Researcher: The target is a ubiquitin-like domain-containing protein from Sclerotiniaceae: MRSSSRGPETPTPASRESKPEPGTGNDIGANSDKPKTIPIKVVDQQGTEITFKIKRNKPLQKIIDAYCSHKEIRDQKMVRFTFDGDRVQTNDTADSLEMDEEGRIDVFFEQQGGGLDN

The starting binder is a nanobody: QVQLVETGGGLVQAGGSLRLSCAASGSSISTYAMGWFRQAPGKEREFVATILSSGDSTYYADSVKGRFTISRDNGKNMVYLQMHSLKPEDTAIYYCAADGDDHVMIDDVDFYWGQGTQVTVSS

Numbering each chain sequentially, how does it sit?

Modeller: All structures and binding effects here are computed, not measured. The binder's CDR3 pairs backbone to backbone with a target strand through Val104, while its aspartates form salt bridges with target Lys53 and Lys62. CDR2 and the nearby framework meet the target helix at Ser69 and His70.

Researcher: The first step is D102N, in CDR3, where Asp102 has no steady target contact. Which way does predicted affinity move?

Modeller: Upward, making this the running best. The pose shifts, but Asn102 has no steady partner either, so contacts don't explain the gain.

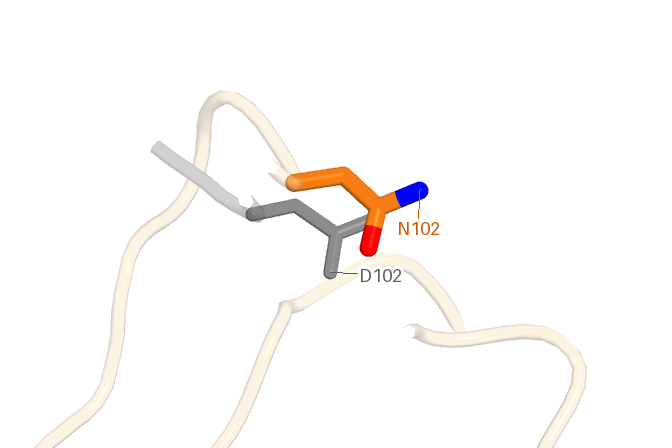
D102N, with no target residue near enough to draw; close-ups show old side chains gray, new ones orange and target residues blue. Here and below, any dashes link polar atoms that lie close in one sampled model; the description keeps to bonds found in a majority of the models.

Researcher: Next is Y59L+I106L+D107N. CDR2's Tyr59 touches target Ile50 and His70. In CDR3, Ile106 touches target Phe52, Lys62 and Ile63, while Asp107 hydrogen-bonds to the target's Lys55 backbone and pairs with Lys62. What happens to modelled binding?

Modeller: It becomes much weaker, and no reliable pose emerges. Three contact points change together, so none can be blamed alone.

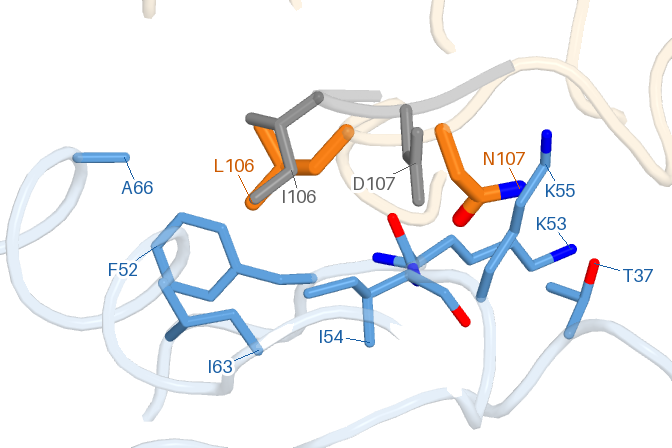
I106L and D107N laid onto the earlier pose, near target Phe52, Lys55 and Ile63.

Researcher: D99L replaces a CDR3 aspartate salt-bridged to target Lys53. Is it predicted to bind worse than the running best?

Modeller: Yes, far worse, with no dependable placement. Leucine cannot balance the lysine's charge, which suggests that this salt bridge anchors the loop.

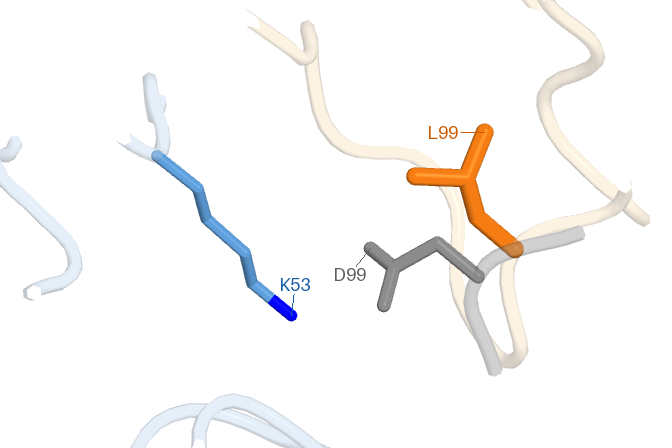
D99L beside target Lys53.

Researcher: In T58K+D107V+F111W, CDR2's Thr58 grazes target His70, Asp107 holds target Lys55 and Lys62, and CDR3's Phe111 rests on target Lys53. Does the modelled complex strengthen or weaken?

Modeller: It weakens. The new lysine and tryptophan keep the old contacts, but Val107 touches only target Ile54. Losing the aspartate's polar bonds is a plausible cause, though not isolated.

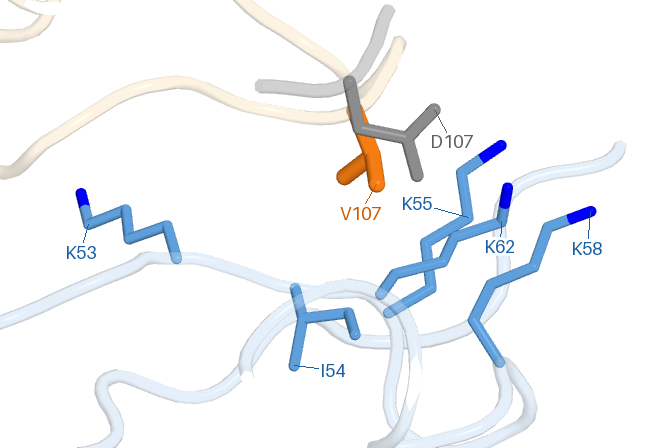
D107V with target Ile54, Lys55, Lys58 and Lys62.

Researcher: V104I enlarges the valine that lies on target Phe52 and pairs with the backbone of Thr51 and Lys53. Where does predicted affinity go?

Modeller: Sharply down. Ile104 reaches target Ile50, but the pose shifts and the Lys53 backbone bond disappears. In this setting, the extra bulk seems to disturb strand pairing.

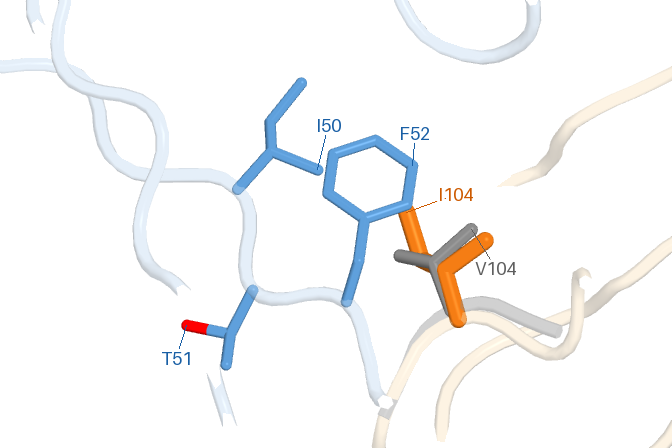
V104I near target Ile50, Thr51 and Phe52, with the old binder laid onto the new pose.

Researcher: F111Y adds a hydroxyl to the ring against target Lys53. What is the expected effect on binding?

Modeller: It becomes stronger, and the edit is kept. In a shifted pose, Tyr111 only brushes Lys53, and binder Asp99 and Asp101 stop packing against it, while Val104 gains packing on target Thr51. Any benefit is probably indirect.

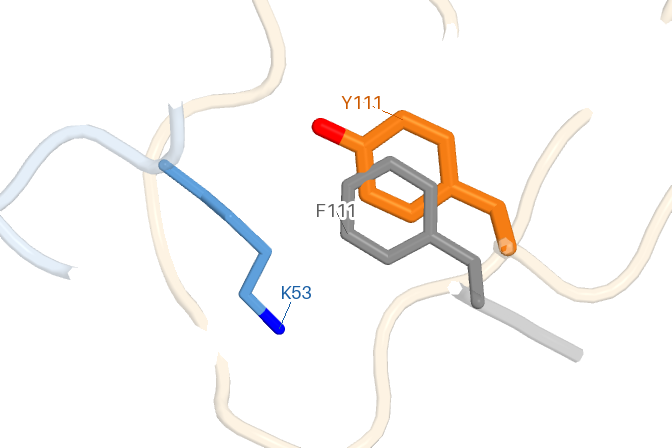
F111Y beside target Lys53.

Researcher: D107I replaces the aspartate lying along target Ile54, Lys55 and Lys58, with its Lys55 hydrogen bond and Lys62 salt bridge. Is predicted binding worse?

Modeller: Yes. Ile107 lies against target Ile54, Lys58 and Lys62 but makes neither polar bond, and binder Ile106 loses its backbone bond to Lys62. Hydrophobic contact apparently cannot compensate.

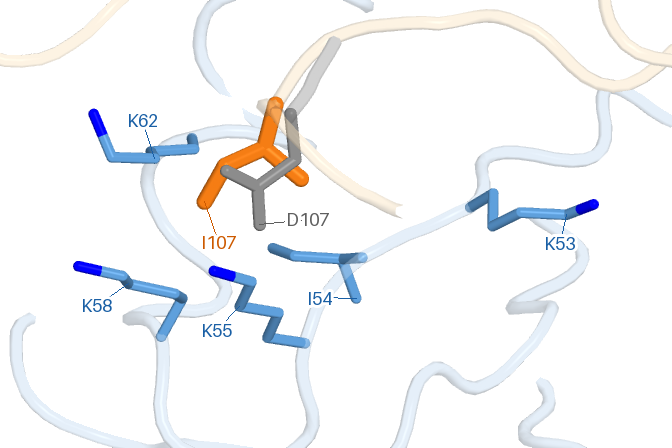
D107I among target Ile54, Lys55, Lys58 and Lys62.

Researcher: D107N alone keeps that same aspartate's shape but removes its charge. Does it strengthen or weaken the computed complex?

Modeller: It weakens it greatly. Asn107 retains only target Ile54, and Ile106 again loses its Lys62 bond. Being polar seems insufficient without an actual hydrogen bond to the Lys55 backbone.

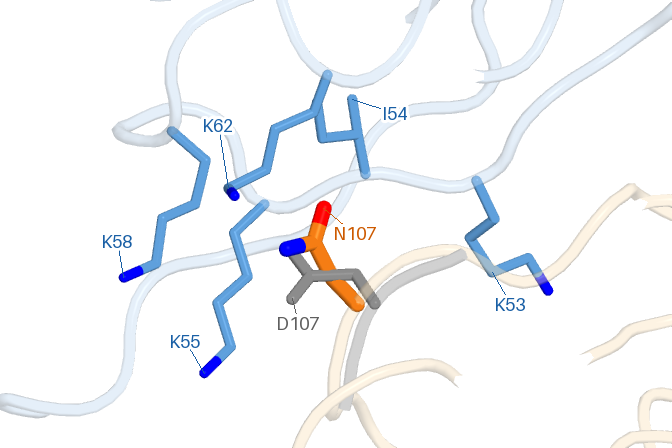
D107N among target Ile54, Lys55, Lys58 and Lys62.

Researcher: D107T+Y111K changes that aspartate, with its bonds to target Lys55 and Lys62, and the tyrosine brushing target Lys53. Which way does predicted affinity move?

Modeller: Upward, and both edits carry forward. Thr107 gives up the salt bridge but keeps the Lys55 bond and the packing, while Lys111 has no steady contact. The pose shifts, and binder Ile106 trades its Lys62 bond and Ile63 contact for backbone pairing with target Lys53. The charge at 107 looks dispensable here, though neither edit earns sole credit.

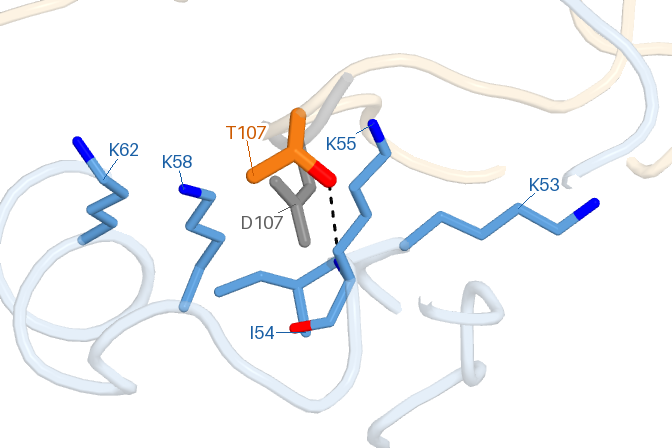
D107T near target Lys55, Lys58 and Lys62, with the old binder laid onto the new pose.

Researcher: In Y32A+V109G+K111Y, CDR1's Tyr32 and CDR3's Lys111 lack steady contacts, while CDR3's Val109 leans on target Lys53. What follows for modelled binding?

Modeller: It becomes stronger, giving a new running best. Ala32 stays out of contact, Gly109 skims target Thr37, and Tyr111 settles on Lys53. As the pose shifts, binder Ile106 regains target Ile63. Glycine may let the loop seat better, but the edits can't be separated.

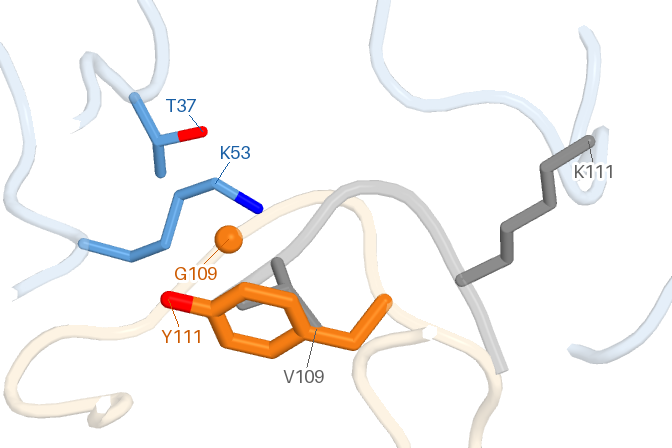
K111Y and V109G near target Thr37 and Lys53, with the old binder laid onto the new pose.

Researcher: Now T58S+Y59F+T107F. Thr58's backbone bonds to target His70, Tyr59 touches target Ile50, Phe52 and His70, and Thr107 bonds to target Lys55. Is the variant predicted to be worse?

Modeller: Yes, far worse. Ser58 and Phe59 preserve their contacts, but Phe107 loses the hydrogen bond. The pose shifts, costing binder Ile106 its Lys53 pairing and framework Glu44 its salt bridge to target Lys58. The bulky ring at 107 is the likeliest cause.

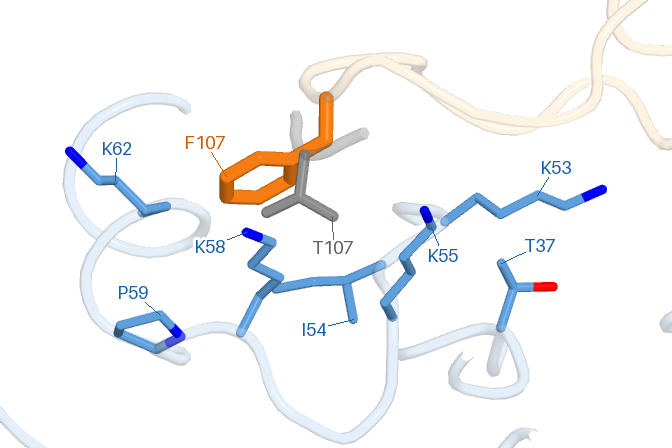
T107F among target Ile54, Lys55, Lys58 and Lys62.

Researcher: V104A+T107S trims the valine on target Phe52 and the threonine against target Ile54 and Lys58. Does the modelled complex strengthen or weaken?

Modeller: It weakens. Both positions keep their hydrogen bonds, but Ser107 no longer reaches Lys58, and binder Lys65 loses its bond to the target's Ser69 backbone. Smaller side chains may simply fill the interface less well.

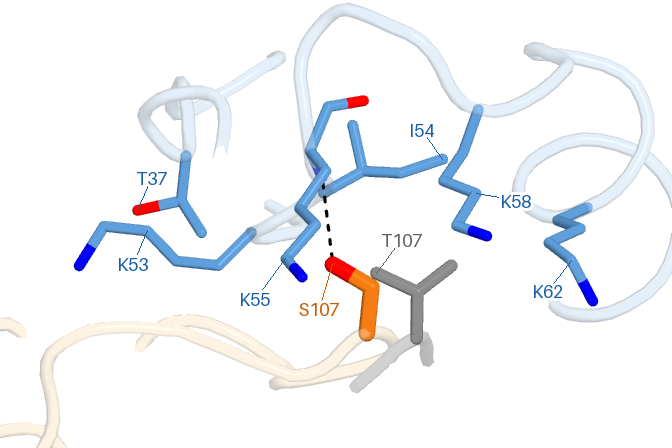
T107S near target Ile54, Lys55 and Lys58.

Researcher: G109L adds a side chain where glycine skims target Thr37. Where does predicted affinity go?

Modeller: Steeply down. Leu109 touches target Thr37, Lys53, Ile54 and Lys55, but the binder's Glu44 salt bridge and Ile106's backbone pairing vanish. Leucine probably crowds the loop out of position.

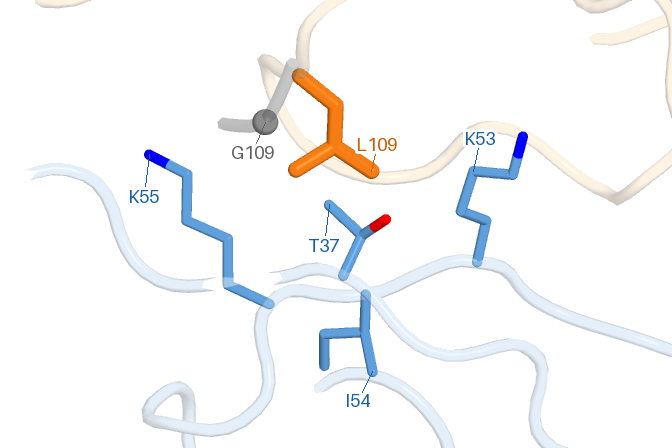
G109L against target Thr37, Lys53, Ile54 and Lys55.

Researcher: Y59W+V104I enlarges the tyrosine on target Ile50, Phe52 and His70, and the strand-pairing valine. What happens to expected binding?

Modeller: It is about unchanged, so the running best stays. In a shifted pose, Trp59 adds target Ala66, and Ile104 keeps both backbone pairings. Isoleucine's effect therefore seems to depend on its surroundings.

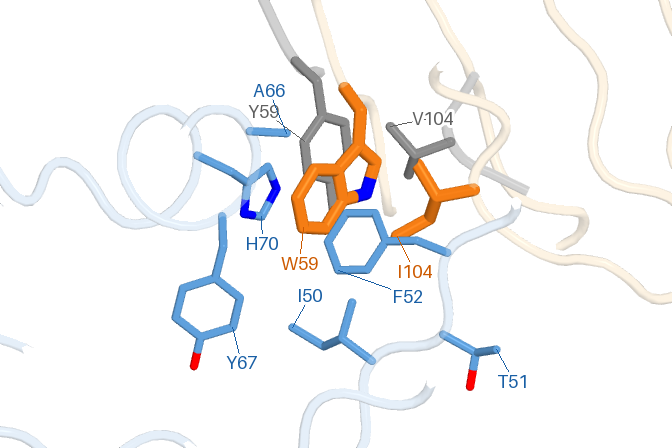
Y59W and V104I near target Ile50, Phe52, Ala66 and His70.

Researcher: Y59L removes the aromatic ring from that same patch of target Ile50, Phe52 and His70. Is predicted binding worse?

Modeller: Yes, much worse, despite new contacts elsewhere. Leu59 keeps Phe52 and His70 but misses Ile50, suggesting that a broad ring is needed to span the patch.

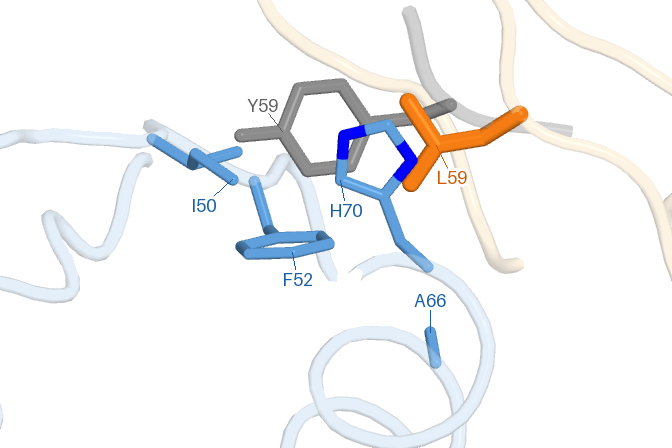
Y59L near target Ile50, Phe52 and His70.

Researcher: Which design is best overall, and what does this target want?

Modeller: The best carries Y32A+D102N+D107T+V109G+F111Y and is predicted to bind far better than the start, with a confidently modelled interface: QVQLVETGGGLVQAGGSLRLSCAASGSSISTAAMGWFRQAPGKEREFVATILSSGDSTYYADSVKGRFTISRDNGKNMVYLQMHSLKPEDTAIYYCAADGDNHVMITDGDYYWGQGTQVTVSS

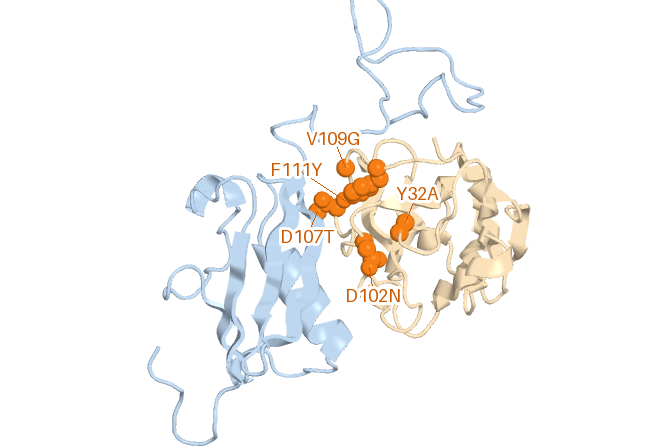
The final complex, target pale blue and binder pale orange, with side chains that differ from the start as orange spheres.

Modeller: The predictions favor a CDR3 paired with the target's Thr51 to Lys53 strand through binder Val104 and Ile106, whose branched side chains cover target Phe52. Target Lys53 is best met by an acid at binder position 99, accompanied by Asp101 and Tyr111. Position 107 suits a compact residue that bonds to the target's Lys55 backbone and reaches Lys58, as threonine does. Position 59 suits an aromatic ring spanning target Ile50, Phe52 and His70. The predictions disfavor leucine at 59, 99 or 109, asparagine or purely hydrophobic residues at 107, and extra packing that costs backbone pairing.